Design review: a minibinder against a bacterial rubrerythrin diiron-binding domain-containing protein

Target sequence: MDIAKAIETAIQYETRVRDVYAQAAEKAVSPAAKRAMSFMAREEGYHVDYLESQKKKWAEEGVLDHQSLKTAAPRAETIQREVAKLEGHMKKEAPGEELEMLKRALEVEKETSEFYRSLVDQMEGDAKKLFSRFLEVEEGHLNLVQAEIDALQGMGMWFDCQEFHLEGE

Starting binder, 67 residues: MSELLKEKIQEIKELAKKGDSEKAFDIARDLLREDTEELEESGVSDEDIDFLVGVFLYFLLYGEAPI

In silico complex, binder last:
Amino acid sequence: MDIAKAIETAIQYETRVRDVYAQAAEKAVSPAAKRAMSFMAREEGYHVDYLESQKKKWAEEGVLDHQSLKTAAPRAETIQREVAKLEGHMKKEAPGEELEMLKRALEVEKETSEFYRSLVDQMEGDAKKLFSRFLEVEEGHLNLVQAEIDALQGMGMWFDCQEFHLEGE
Amino acid sequence: MSELLKEKIQEIKELAKKGDSEKAFDIARDLLREDTEELEESGVSDEDIDFLVGVFLYFLLYGEAPI
């Protein structure tokens, strides 16, 4: 896949994911779910903006700046470690619509990650670095959405309380 | 940048201890966005990084939670 087409396709994936999160945030009833989906929509919006700037630079100059993509989302392995510390918490059963919206977001994130993985395997140099960063970030997003789904379903919890403690590391 | 960064981490710790979780989350989110590699290069300990991520995740996943 040529670089121009890859960037255009990446913009399509990121825009779709952003819109899924934005729609979910608009409909969410739970404050935590609304906050999580709003955060994700905002992060995906930054991805679209960044990719649009790279598309323009590629079209005008034939170069690709692999500037560091900024994200507030932690790395996947850090999320996994810190979520494990929170497993003692229980949430109320979420409405089916919220859970279905999160499952839809998870599906689109999986598709996006698969797309970036295929690009990384094909690309070299600056393009490989740029799409490798996106793959890393999108894997973090996958873990965040999965953590929210798990929390809403109450998986791995046996405590019936809203109390929690930050455990020692 | 490292002295300002240490001051912000201390502020997050104080806010979290007071139960101002949303304010702690806002600051932690912005620090994490700025540059995760910069945090490590500035001498921020792994423990403080884990703390920042914990504040971020706790509020994001569970919202405000009583202690």

The site spanned the target's helical residues between A32 and Y46, T78 and L86, and L144 and A151, along with loop residues K70 to R75, H89 and K91. The starting binder could not be placed on the target with confidence. All structures and effects on binding came from computation, and none was measured. Mutations always refer to the binder, and each variant was compared with the parent, the best design up to that point.

1. G54→R, in helix 4, was predicted to help binding. The binder took up a defined position, with the arginine forming a salt bridge to target E82 despite the nearby positive charge of K85. Replacing glycine may also have steadied the helix. This variant became the parent.

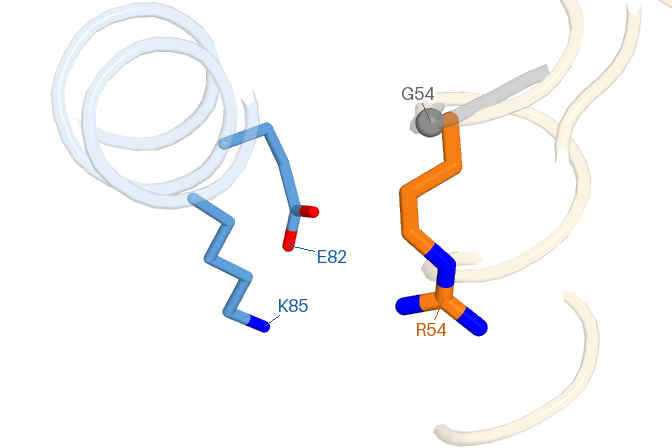
G54→R with target E82 and K85, showing the old side chain in gray, the new one in orange and target residues in blue. Each close-up shows one of several predicted models, with close polar atoms joined by dashes; the description keeps to bonds found in a majority of the models.

2. When L32→F/L60→E/Y62→I was applied, predicted binding fell sharply. No reliable pose remained. L60 had rested against target A36 and F39, a poor setting for a charge, and Y62 had met target L86 and H89, hydrogen-bonding to the L86 backbone. L32 had only grazed the target. The parent was kept.

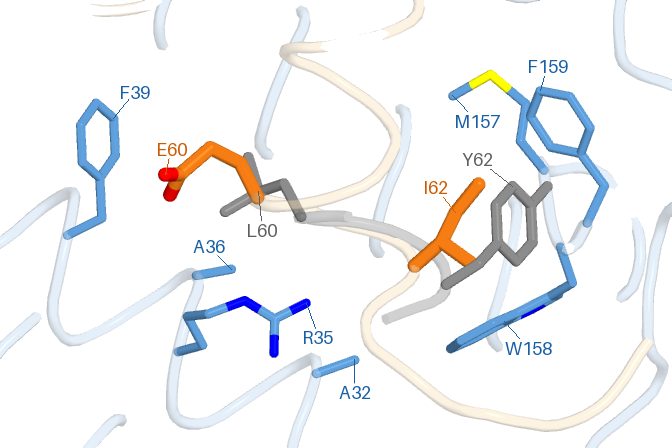
Y62→I and L60→E, with target residues including A36 and F39.

3. With R33→W/F56→L, the modelled association improved. In helix 2, W33 gave up the arginine's salt bridge to target E43 but still lay against Y46 and K70 to A72, a surface that plausibly suited a broad ring. L56 kept target F39 and P74 while losing L144, and binder F25 reached F39. Both mutations were carried forward.

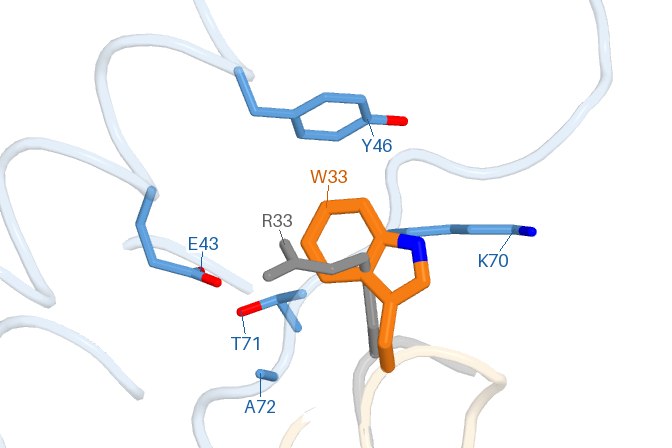
R33→W with target E43, Y46, K70, T71 and A72.

4. R29→F/D35→S/L56→A appeared highly unfavorable to predicted binding. The model could no longer place the binder. R29 and L56 had both touched target F39, whereas D35 had been marginal. Alanine may have left a gap between target F39 and P74, though that was not tested alone.

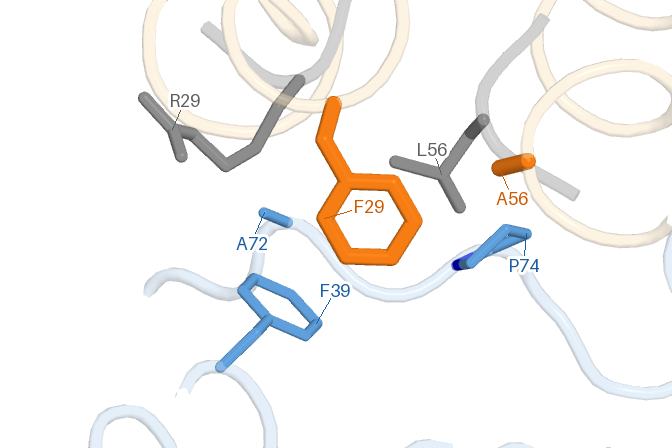
R29→F and L56→A with target F39, A72 and P74.

5. For Y58→R/F59→W/L60→N/Y62→Q, the computed interaction suffered badly. Again there was no dependable pose. In helix 4, Y58 and Y62 had covered target L86, F59 had lain along R35, and L60 had met F39 and L144. Polar replacements probably stripped away too much nonpolar surface.

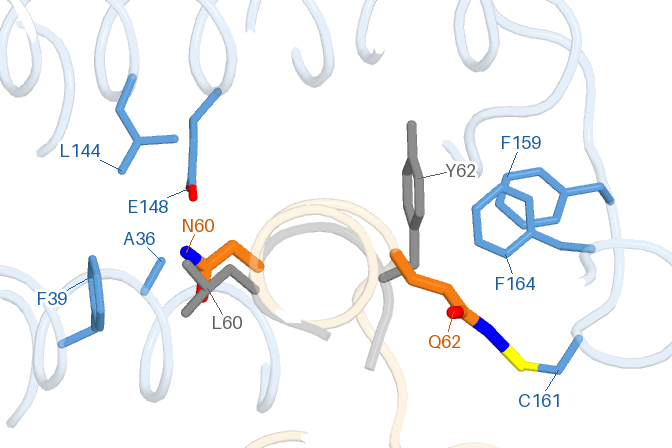
Y62→Q and L60→N, with target residues including A36, F39 and L144.

6. F59→Y was predicted to hurt binding. Like phenylalanine, tyrosine lay along target R35 and hydrogen-bonded to it through the backbone, so the added hydroxyl found no evident partner. Binder L56 lost target P74 while W33 and R54 gained contacts, which did not clearly explain the decline. F59 stayed.

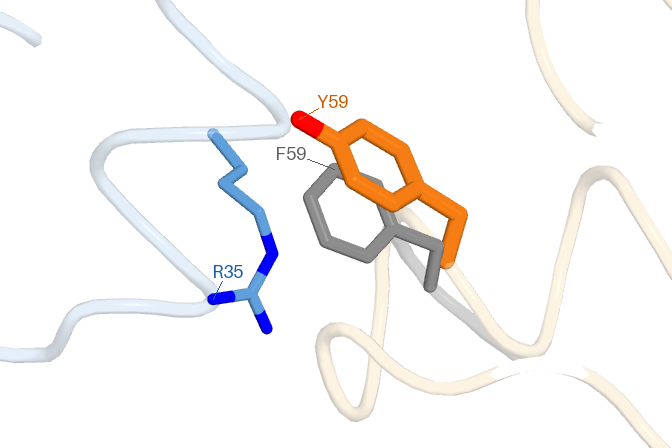
F59→Y with target R35.

7. When D35→G/T36→E/Y62→F was applied, predicted binding rose. In helix 3, T36 had only brushed target R75. E36 formed a salt bridge with it, hydrogen-bonded to its backbone and to T78, and lay against P74, making it the likeliest contributor. F62 stayed on target L86 and M90, trading K92 for H89, and G35 made no lasting contact. This became the parent.

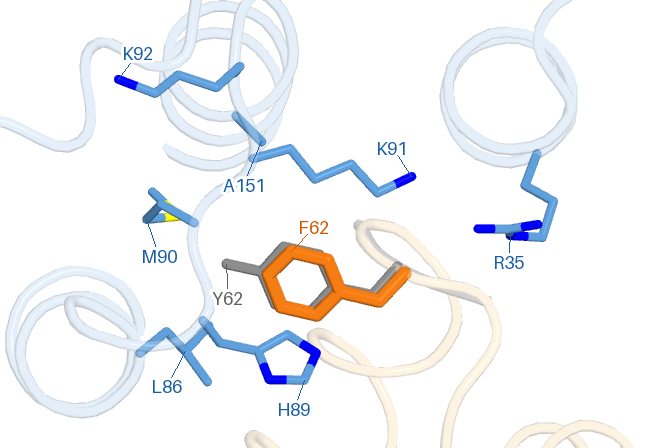
Y62→F, with target residues including L86, H89, M90 and K92.

8. With V53→I/R54→Y/L60→W, the modelled association deteriorated severely. The binder had no settled placement. Tyrosine could not reproduce the salt bridge to target E82, and the larger residues at 53 and 60 may have crowded target P74 and F39, respectively.

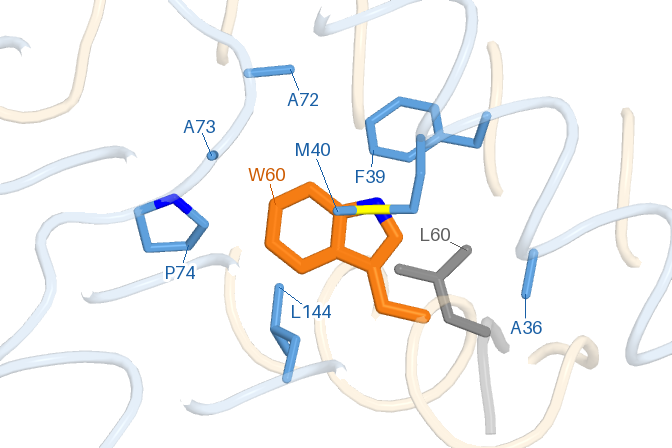
L60→W, with target residues including A36, F39 and L144.

9. W33→F/F59→Y appeared inconsequential for predicted binding. F33 covered the same target residues as tryptophan, Y46 and K70 to A72, suggesting that a smaller ring could serve. Y59 preserved the contacts with target R35. The parent was retained.

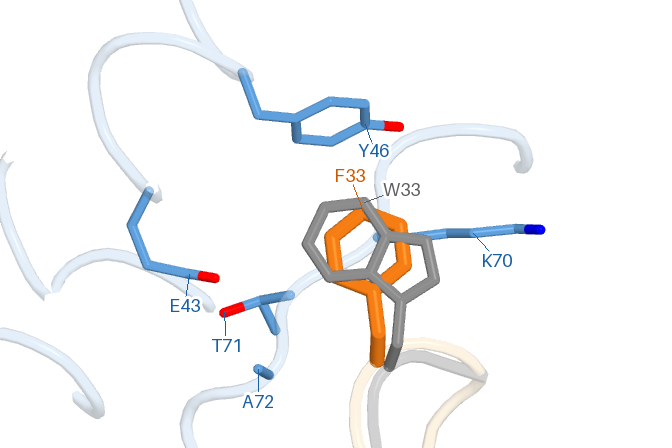
W33→F with target E43, Y46, K70, T71 and A72.

10. For L61→N/F62→H, the computed interaction suffered greatly. The binder shifted. L61 had sat against target A147 and E148; asparagine hydrogen-bonded to the E148 backbone but left A147, and H62 lost target L86 and H89. The new polar contact apparently could not replace the hydrophobic fit at this end of helix 4.

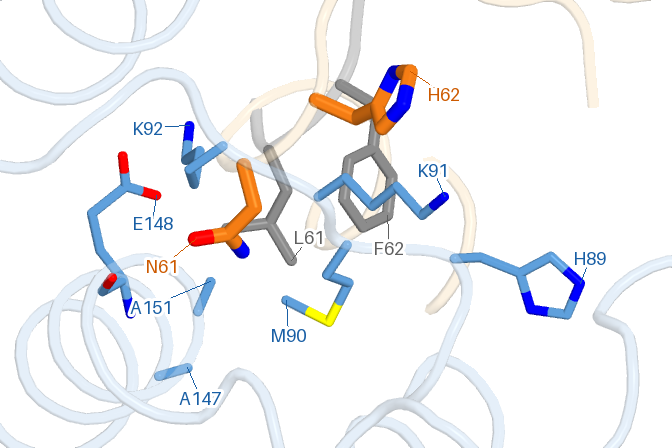
L61→N and F62→H, with target residues including H89, M90, A147 and E148.

11. F25→Y/R29→Q/D50→S/F59→Y was predicted to help binding. Y25 exchanged contact with target F39 for a hydrogen bond to R42, and Q29 moved to target A72, removing a positive charge beside R42. S50 gave up a salt bridge to target R81 but hydrogen-bonded to E82, which aspartate would have repelled. Relief of like charges may explain the gain. All four were carried forward, including Y59, whose contacts were unchanged and which had fared worse alone.

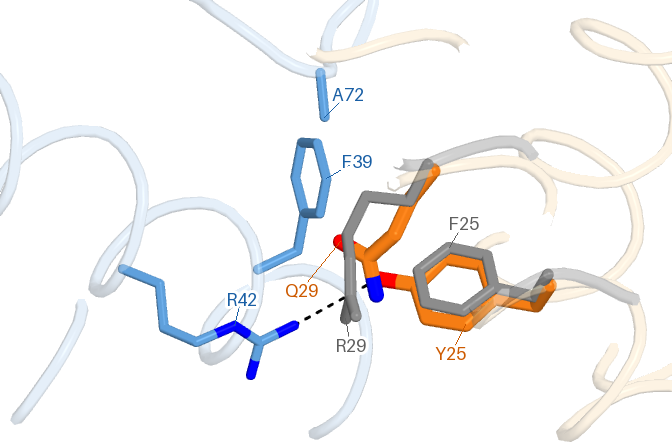
R29→Q and F25→Y with target F39, R42 and A72.

12. When V53→H/Y59→F/F62→W/E64→K was applied, predicted binding went down. H53 lost target T78 and E82, F59 lacked the backbone hydrogen bond to R35, and W62 swapped H89 for V83. K64 dropped the hydrogen bond to target H89, while binder E36 lost part of its hold around R75. The cost could not be assigned to one mutation.

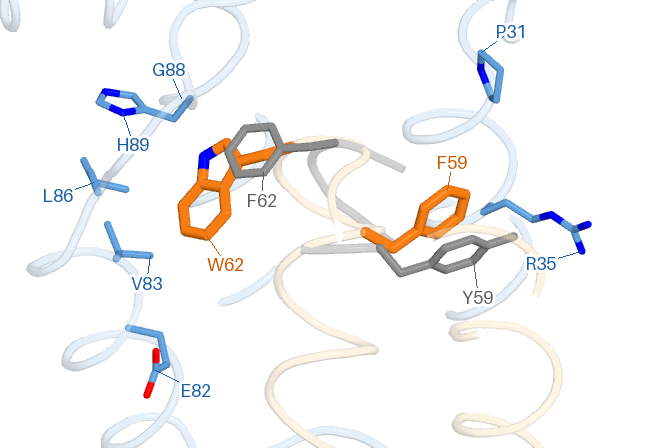
F62→W and Y59→F, with target residues including R35, V83, L86 and H89.

13. With E37→D/V53→A/Y58→M, the modelled association improved. D37 formed a salt bridge with target R75, which glutamate had only skimmed. A53 kept just target P74, and binder L57 reached I79, perhaps because the smaller neighbor let helix 4 settle. M58 preserved contact with target L86 and H89, though F62 left L86. This became the parent.

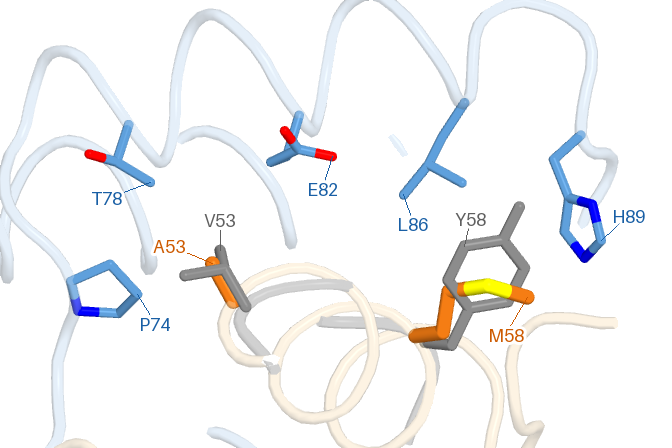
V53→A and Y58→M with target P74, T78, E82, L86 and H89.

14. D26→I/W33→R/E36→I/M58→Y appeared strongly unfavorable to predicted binding. I36 still touched target P74 and R75 but could form neither the salt bridge nor the side-chain hydrogen bonds of glutamate, a plausible cause. R33 regained target E43 and lost K70, and binder Y25 let go of R42. Position 26 stayed free of steady contact, and Y58 matched methionine's partners.

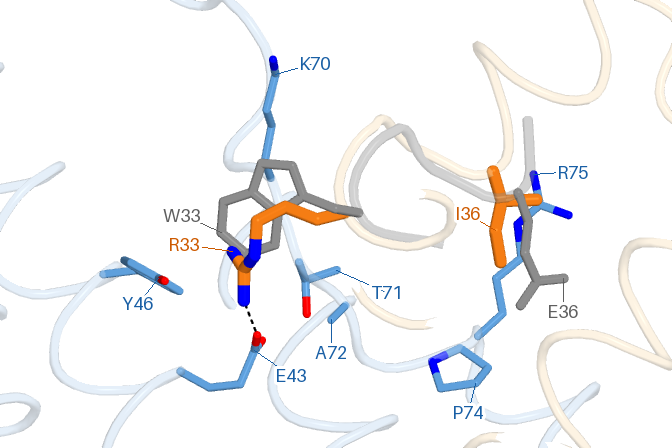
W33→R and E36→I, with target residues including E43, Y46, K70 and R75.

15. For Y25→K/Q29→N/L61→S, the computed interaction suffered heavily. The binder moved. K25 lost the hydrogen bond to target R42, which lysine would tend to repel, and N29 made only glancing contacts. S61 hydrogen-bonded to target E148 and touched W158 but left A147, while neighboring binder residues lost I79 and L86.

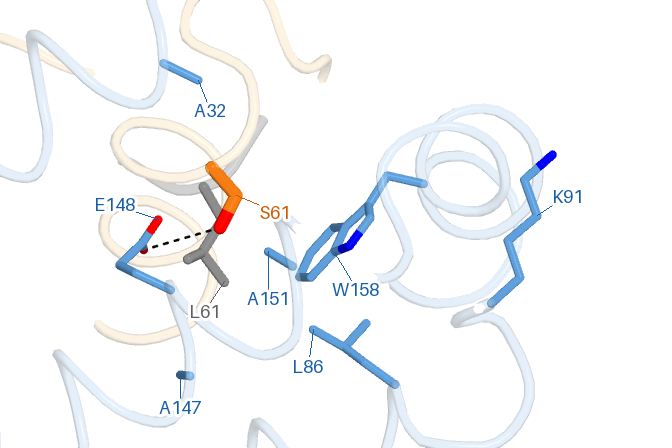
L61→S, with target residues including A147, E148 and W158.

16. Q29→E/S50→V/L60→V/L61→I was predicted to hurt binding considerably. E29 gained a salt bridge to target R42, but V50 lost hydrogen bonds to R81 and E82. V60 met target A36 in place of R35, F39 and L144, and I61 made only faint contacts. Leucine's shape, as well as its hydrophobicity, therefore seemed to matter.

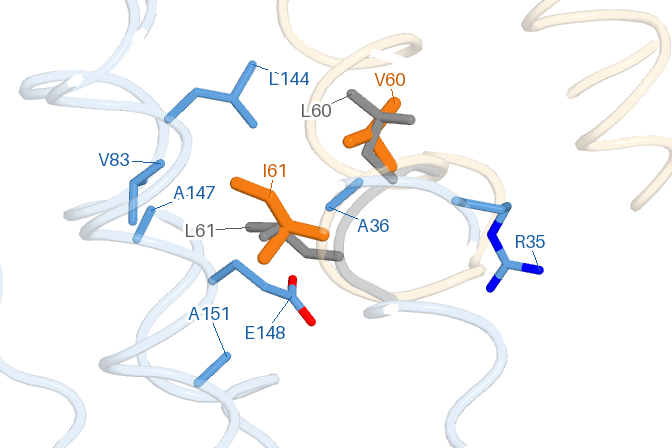
L60→V and L61→I, with target residues including R35, A36, L144, A147 and E148.

17. When D20→E/E34→Q was applied, predicted binding stayed about flat. Loop position 20 had no persistent target contact in either form. Q34 lost the salt bridge to target K70, suggesting that this pairing contributed little. The parent was kept.

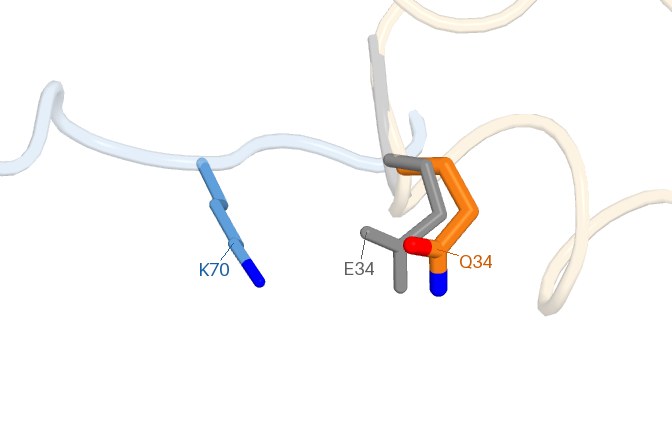
E34→Q with target K70.

Variant 13 was the best overall, with a confidently modelled interface and predicted binding far better than that of the start.

Final sequence: MSELLKEKIQEIKELAKKGDSEKAYDIAQDLLWEGEDELEESGVSDEDISFLARVLLMYLLFGEAPI

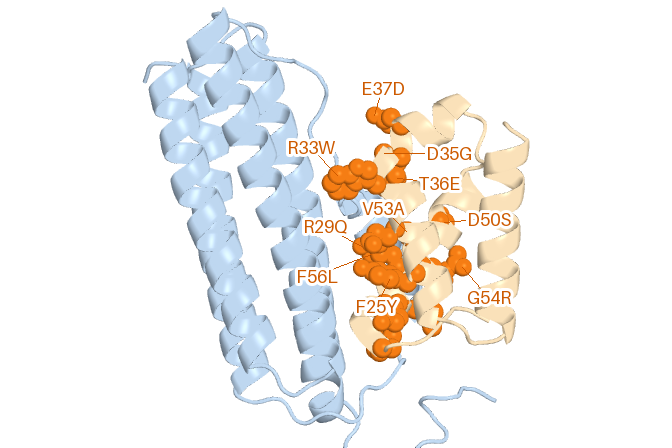
The final complex, with the target in pale blue, the binder in pale orange and side chains that differ from the start as orange spheres.

The predictions favored a largely hydrophobic helix 4. Binder L56 and L60 met target F39, L57 met I79, M58 and F62 covered L86 and H89 between them, and L61 sat against A147 and E148. A ring at binder position 59 lay along target R35, with no consistent advantage for tyrosine. In helix 2, they favored an aromatic residue at 33 against target Y46 and the K70 to A72 loop.

Around these, the predictions favored matched polar groups: binder R54 for target E82, and the acidic E36 and D37, alongside E40, for target R75. The best design also had a small neutral S50 between target R81 and E82, a small A53 beside P74, Y25 hydrogen-bonded to R42, an uncharged Q29, and E64 hydrogen-bonded to H89. Among retained mutations, only G54→R improved the prediction when tested alone, so the other preferences are inferences from combinations.

The predictions argued against removing the acid at binder position 36, placing positive charge near target R42, or putting polar residues at binder positions 60 to 62. Above all, they favored keeping L60 and L61: every variant that replaced either fared far worse, even when the substitute was hydrophobic.